# Side-chain changes in a nanobody directed at a halobacterial BolA protein

Target, a BolA family transcriptional regulator from Halobacteria: MESQEVSERIESEMPDADVEVVEEDHEDERSDGAHFGVVVVSDGFEGMSRVDRHRAVYDALGEAMGGEIHAVEIRARTHDEAEG

Starting nanobody, numbered sequentially rather than by an antibody scheme: EVQLQASGGGLVQPGGSLRLSCAASGITSDDYLMSWYRQAPGKQREVVATIYGEYMLDYQDSVEGRFTISRDMAKNTVYLQMNSLKPEDTAVYFCNAEVAGPPTKNYWGQGTQVTVSS

Predicted starting complex, target first:
Amino acid sequence: MESQEVSERIESEMPDADVEVVEEDHEDERSDGAHFGVVVVSDGFEGMSRVDRHRAVYDALGEAMGGEIHAVEIRARTHDEAEG
Amino acid sequence: EVQLQASGGGLVQPGGSLRLSCAASGITSDDYLMSWYRQAPGKQREVVATIYGEYMLDYQDSVEGRFTISRDMAKNTVYLQMNSLKPEDTAVYFCNAEVAGPPTKNYWGQGTQVTVSS
Repeated sequence: MESQEVSERIESEMPDADVEVVEEDHEDERSDGAHFGVVVVSDGFEGMSRVDRHRAVYDALGEAMGGEIHAVEIRARTHDEAEG
Repeated sequence: EVQLQASGGGLVQPGGSLRLSCAASGITSDDYLMSWYRQAPGKQREVVATIYGEYMLDYQDSVEGRFTISRDMAKNTVYLQMNSLKPEDTAVYFCNAEVAGPPTKNYWGQGTQVTVSS
């Protein structure tokens, strides 16, 4: 799975989010899955608990979690949180 | 009832390593976030690392690349592998479970002391 597809899945579920995705740590790269760093900035996270923010991103990635996506390092912030 | 049991703290020299463990029991939902927090003397408690499910992770900037959070789903235990430890990592470390609601509920383990001193 490519970084663009990861960002597109998140943006599809959270169309007002700014999403940045990078593929991480190629030293152990294998055909069985990929590691991504993901930053999601959305004011829709305002008032959401940390568990709810993580669930929202997890659900957006769907069945790819644990299959094509081996691990995700995620930061889910509002715009105010991202500037500070 | 939810119980979190943290262990693995100790005294270590700068550059050393420790591995913290947090065994969880009594959580009846799959929709929860496990985290390690730390609190240094005179400071507010801060989140250090977070895991949702088995594969979704988050790290505080100051520990990224040095600390690794992981989880054994069969044992319901979360680990924090702490490498390249620095004096500024000295704190009481707490494990936390944040269980989705309504309402969202937070559960805390007892603290385990980590001291990094030359």

All structures and binding outcomes described here came from computational prediction, not measurement.

## The CDR loops and the target's helical face

The first candidate, carrying E98W and T104W in CDR3, was expected to lower affinity sharply. Binder E98 had hydrogen-bonded to the backbone of target R50 and V51, while binder T104 lay against target S49. The variant could not be placed reliably, perhaps because two bulky rings crowded the start of the target's helix and displaced a useful hydrogen-bond acceptor.

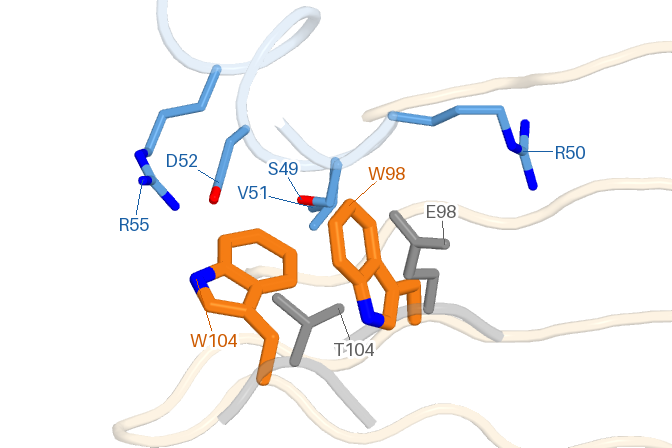
E98W and T104W are overlaid on the earlier pose near target S49, R50 and V51, with old side chains gray, new ones orange and target residues blue. These views use one predicted model apiece and draw its polar contacts as dashes; some don't hold up in repeat predictions, and the text doesn't count them.

For the D31G and M56L candidate, binding probably persisted almost unchanged. Glycine in CDR1 gave up the salt bridge to target R55. Leucine in CDR2 kept methionine's contacts with target H54, V57, Y58 and I74, exchanging M65 for V72, which suggested some latitude in this largely hydrophobic patch. The starting design remained the current lead.

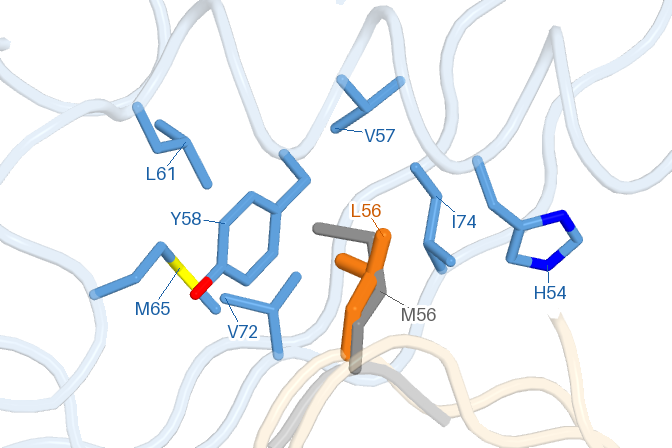
M56L is shown among target H54, V57, Y58, M65, V72 and I74.

Together, Y52L, L57V and D58P in CDR2 were predicted to hinder binding severely, and no dependable pose emerged. Binder Y52 had rested on target V51, H54, R55 and Y58. Binder L57 had paired its backbone with the target's strand at V72 and I74, and binder D58 had formed a salt bridge with target R75. Proline could have distorted that pairing, although the changes were not separated.

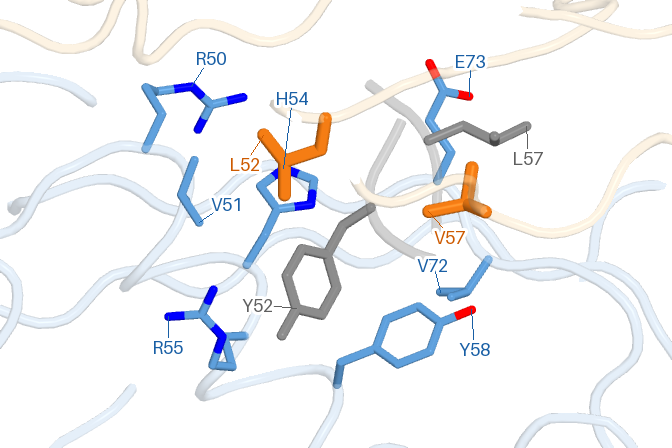
Y52L and L57V are shown with target V51, H54, R55, Y58 and V72.

Taken alone, D31Q was predicted to bind about as tightly as the current lead. A hydrogen bond replaced the salt bridge to target R55, so a negative charge here appeared dispensable. The change was not retained.

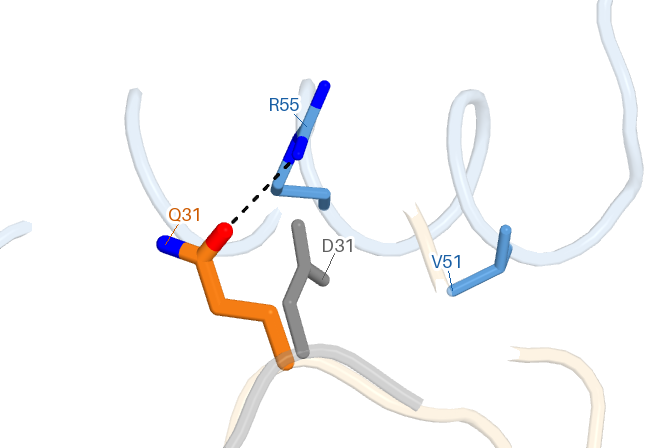
D31Q is shown beside target V51 and R55.

Y52Q was examined next, and predicted binding was greatly diminished. With no reliable pose to inspect, the likely explanation was that a flexible, polar amide could not replace the broad ring lying across the target's helix.

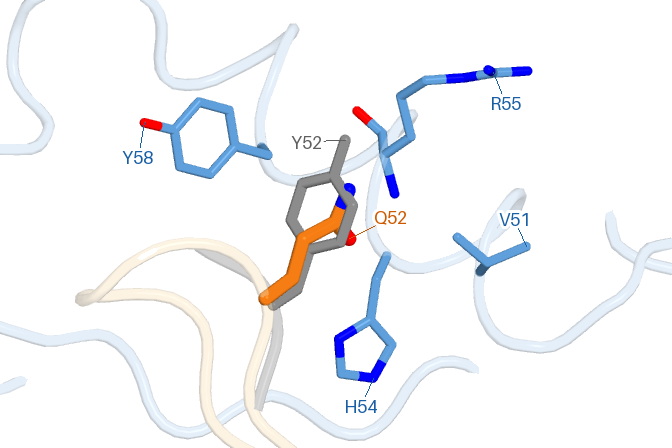
Y52Q is shown with target V51, H54, R55 and Y58.

The candidate combining D31K, N96T and T104G bound less well in the model, and its placement was uncertain. Lysine put a positive charge where aspartate had paired with target R55, and glycine removed the side chain touching target S49. Binder N96 had made no consistent contact. Repulsion was a plausible but unisolated cause.

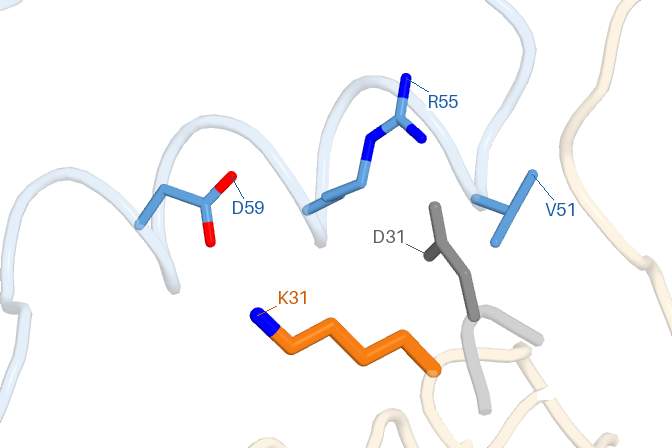
D31K is shown near target V51, R55 and D59.

## CDR2 between the helix and the strand

Y52R, Y55V and D58W were expected to lower affinity sharply, and yielded no trustworthy pose. Arginine brought positive charge near target R55, and tryptophan removed the salt bridge to target R75. Valine replaced a tyrosine that had touched target G66 and H70 while pairing its backbone with V72. Any of these might have contributed.

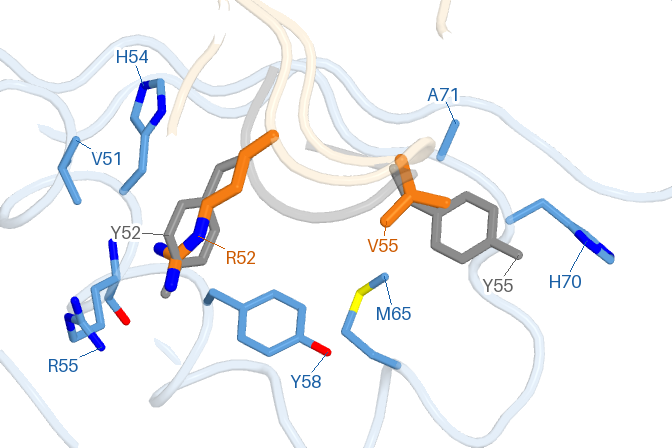
Y55V and Y52R are shown with target H54, R55, Y58, H70 and A71.

With D31Q, L33A and D58E, binding probably improved, and this candidate became the current lead. The longer E58 formed a salt bridge with target R50 and a hydrogen bond with H54, where aspartate had paired with R75. Binder Q31 hydrogen-bonded to target R55, and A33 kept only V51 of leucine's former partners. Target R50 lost its hydrogen bonds to binder S35 and Y37 but settled against binder V47 and T50. Since D31Q alone had been neutral, the gain plausibly arose from this rearrangement around R50.

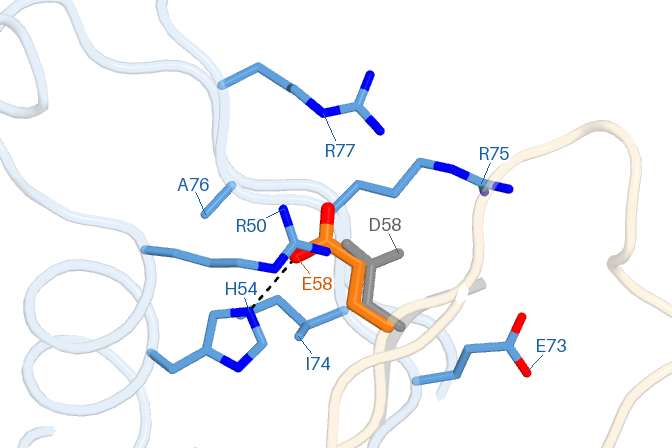
D58E is shown with target R50, H54, I74 and R75.

For this binder, M56I with E58L was predicted to hinder binding severely, leaving the pose unresolved. Leucine could not reproduce glutamate's polar bonds to target R50 and H54, and the branched isoleucine may have fitted the hydrophobic patch less well than methionine.

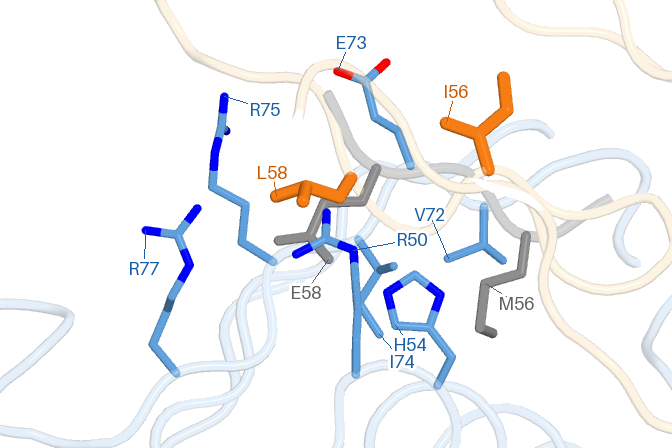
M56I and E58L are overlaid on the earlier pose near target R50, H54, V72, I74 and R75.

On its own, M56F was modelled to bind about as tightly as the current lead, and was not adopted. The ring met the same target residues as methionine (H54, V57, Y58, M65, V72 and I74), again suggesting a tolerant patch. Nearby, binder Y55 shifted from target G66 to A71, while binder Q31 lost its hydrogen bond to target R55.

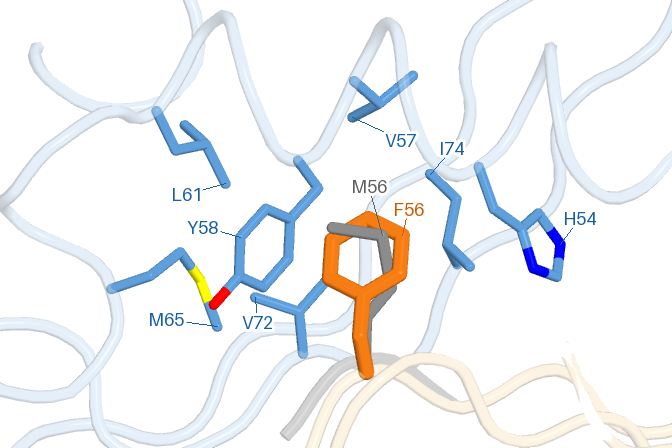
M56F is shown among target H54, V57, Y58, M65, V72 and I74.

When Y52R, Y55L and L57I were examined, predicted binding was greatly diminished. No credible pose was found. The candidate lacked both CDR2 tyrosines and altered both residues whose backbones paired with the target's strand, so the loss could not be assigned to one position.

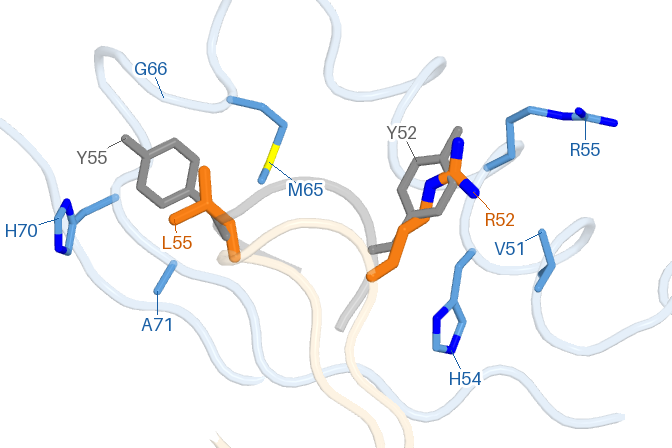
Y55L and Y52R are shown with target V51, H54, R55, G66 and H70.

The Y52G candidate bound far less well in the model and could not be positioned with confidence. Removing the side chain presumably left the target's helix uncovered from V51 to Y58, and may also have loosened CDR2.

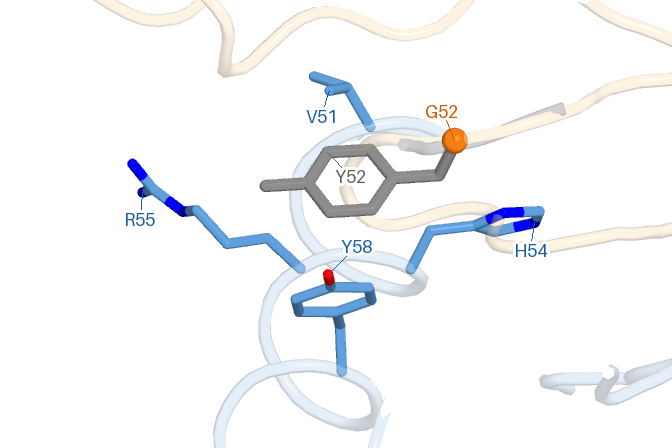
Y52G is overlaid on the earlier pose beside target V51, H54, R55 and Y58.

## The surroundings of target R50 and V51

Y32V, L57I and E58F were expected to lower affinity sharply. Binder position 32 still only grazed target V51, and I57 preserved the backbone pairing. Phenylalanine, however, lay against target R75 and lost glutamate's bonds to R50 and H54, while binder T50 also lost its hydrogen bond to target R50. The contacts thus pointed to E58F as the likeliest cause.

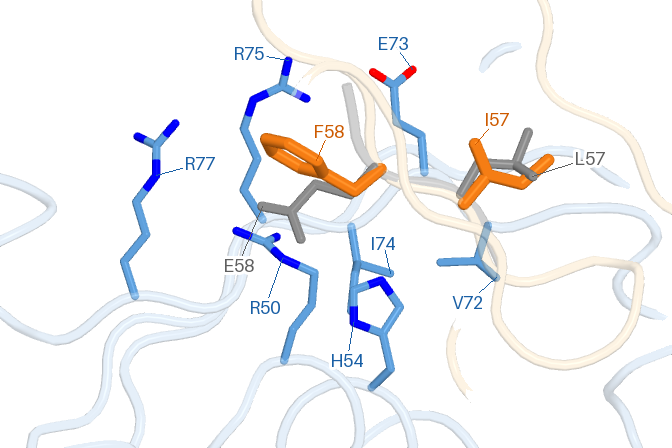
E58F and L57I are shown with target R50, H54, V72, I74 and R75.

For the V99W candidate, binding probably deteriorated greatly, and no reliable pose remained. This CDR3 valine had scarcely reached target V51, so direct contacts did not explain the result. Tryptophan may instead have disturbed the loop carrying binder E98.

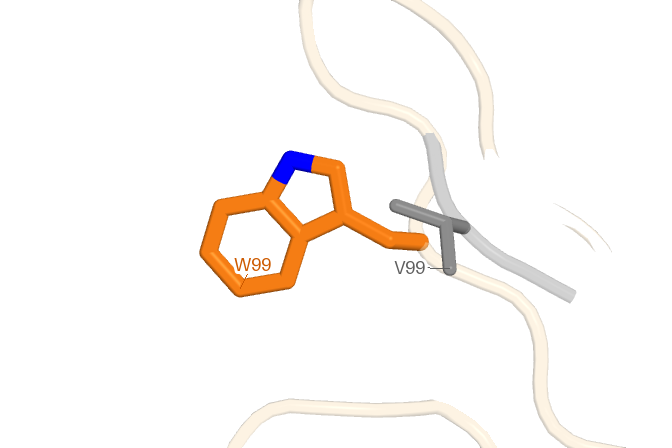
V99W is shown with no target residue close enough to be drawn.

A33S, S35H and Y52F together were predicted to hinder binding. Binder S33 still touched target V51, F52 kept tyrosine's partners on the helix, and H35 now pressed against target R50. However, binder T50 no longer packed against that arginine, and hydrogen bonds from binder E98 to its backbone and from binder Q31 to target R55 disappeared. Crowding by histidine was one possibility, but the missing tyrosine hydroxyl could not be excluded.

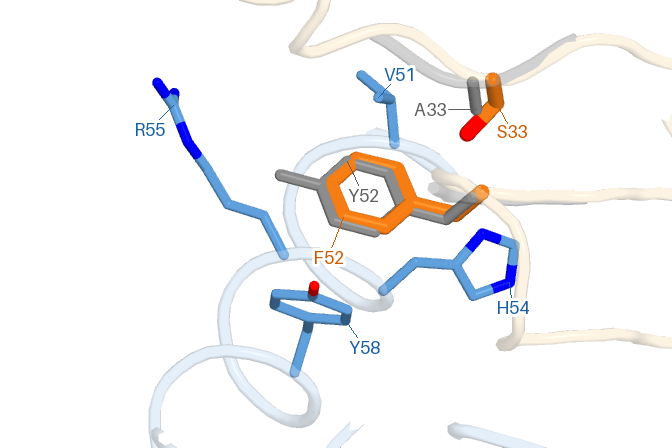
Y52F and A33S are shown with target V51, H54, R55 and Y58.

The candidate with Q31D, E58D and T104S was modelled to bind far less tightly than the current lead. Binder D31 regained its salt bridge to target R55, and S104 remained peripheral. Binder D58 still paired with target R50 but lost the hydrogen bond to H54, and binder E98 traded its bond to the backbone of target R50 for one to S49. Glutamate's extra reach may have mattered, although these modest differences did not fully explain so large a loss.

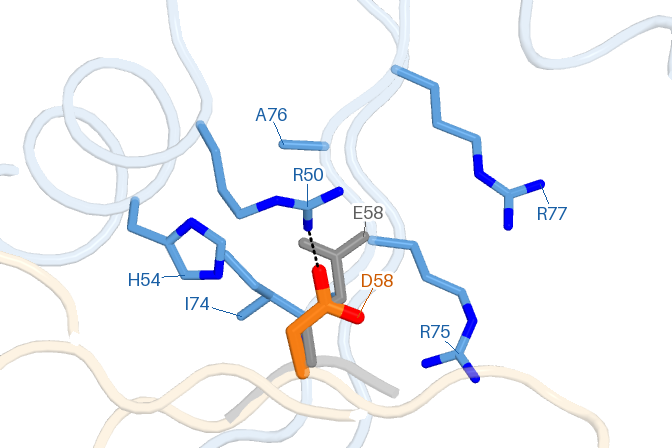
E58D is shown with target R50, H54, I74 and R75.

## CDR2 side chains along target H54, Y58 and V72

Y52M was examined singly, and predicted binding was greatly diminished, without a dependable pose. Like the glutamine and glycine results, this suggested that the target's helix required a flat ring here. Hydrophobicity alone appeared insufficient.

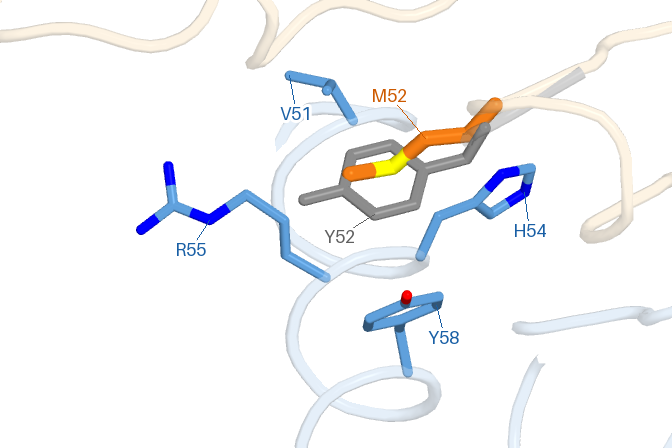
Y52M is shown beside target V51, H54, R55 and Y58.

The L57M candidate bound better in the model and became the current lead. Its backbone paired with target V72 and I74 as before, while binder Y55 gained contact with target M65 and binder Q31 stopped packing against target R55. No new contact at position 57 explained the gain, though an unbranched side chain might have eased the pairing.

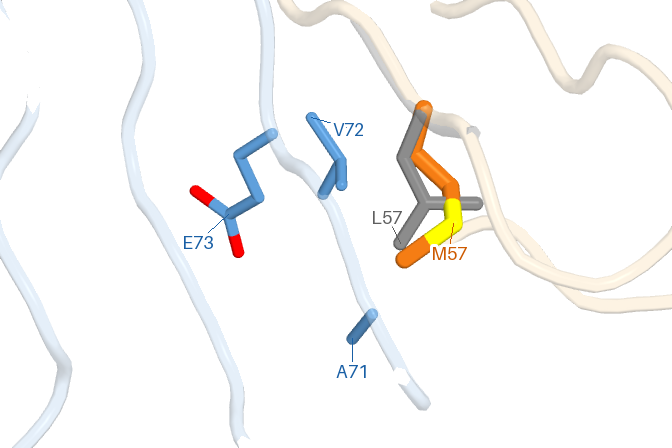
L57M is shown beside target A71, V72 and E73.

G53K with M56F was expected to raise affinity, and both changes were retained. Lysine lay against target Y58, where glycine had made no consistent contact, and phenylalanine kept methionine's partners. Binder E58 gained a hydrogen bond to the backbone of target A76, and binder Y55 moved from target M65 and G66 to A71. The earlier neutrality of M56F hinted that lysine's aliphatic stem contributed, but G53K was never tested alone.

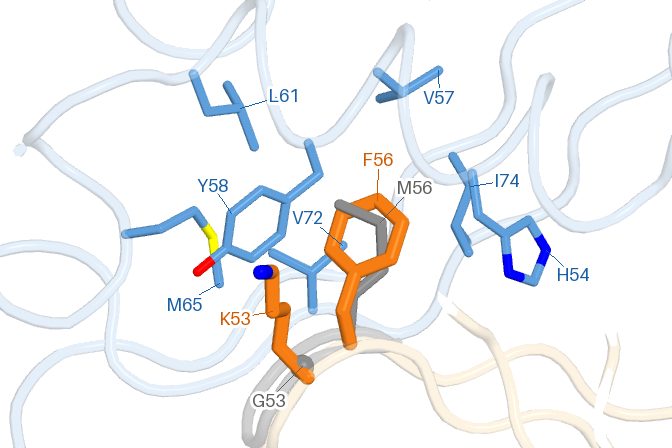
M56F and G53K are shown with target H54, V57, Y58, M65, V72 and I74.

## The interface as a whole

This last candidate was the best overall. It carried D31Q, L33A, G53K, M56F, L57M and D58E, had a confidently modelled interface, and was predicted to bind far better than the starting design.

Final sequence: EVQLQASGGGLVQPGGSLRLSCAASGITSDQYAMSWYRQAPGKQREVVATIYKEYFMEYQDSVEGRFTISRDMAKNTVYLQMNSLKPEDTAVYFCNAEVAGPPTKNYWGQGTQVTVSS

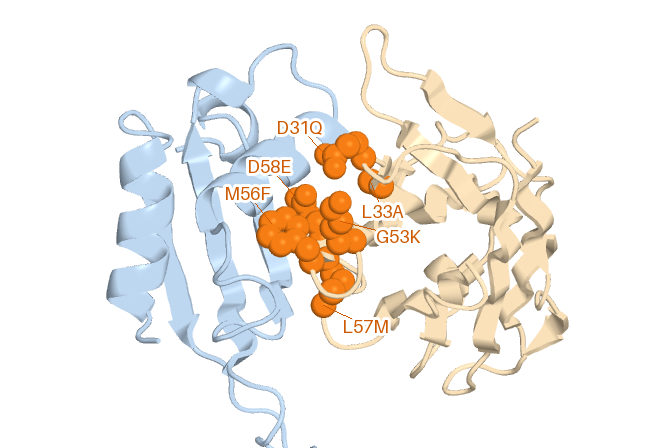
The whole final complex is shown with the target pale blue, the binder pale orange and side chains differing from the start as orange spheres.

The predictions favored a binder whose CDR2 covered the target's helix while pairing with its strand. On the binder, this meant tyrosine at 52, a large hydrophobic residue at 56, and backbone hydrogen bonds from 55 and 57, with methionine preferred to leucine at 57. Glutamate at 58, reaching target R50 and H54, was favored alongside a small residue at 33, as was lysine at 53 alongside F56. Binder E98 held the start of the helix, and framework D61 and E64 complemented target R75, although none was tested singly. Position 31 tolerated aspartate, glutamine or glycine.

The predictions disfavored non-aromatic residues at binder position 52 and tryptophan at 99. With less certainty, because the changes came in combination, they also argued against shortening E58 or making it hydrophobic, adding bulk at 98 and 104, and placing positive charge at 31 near target R55.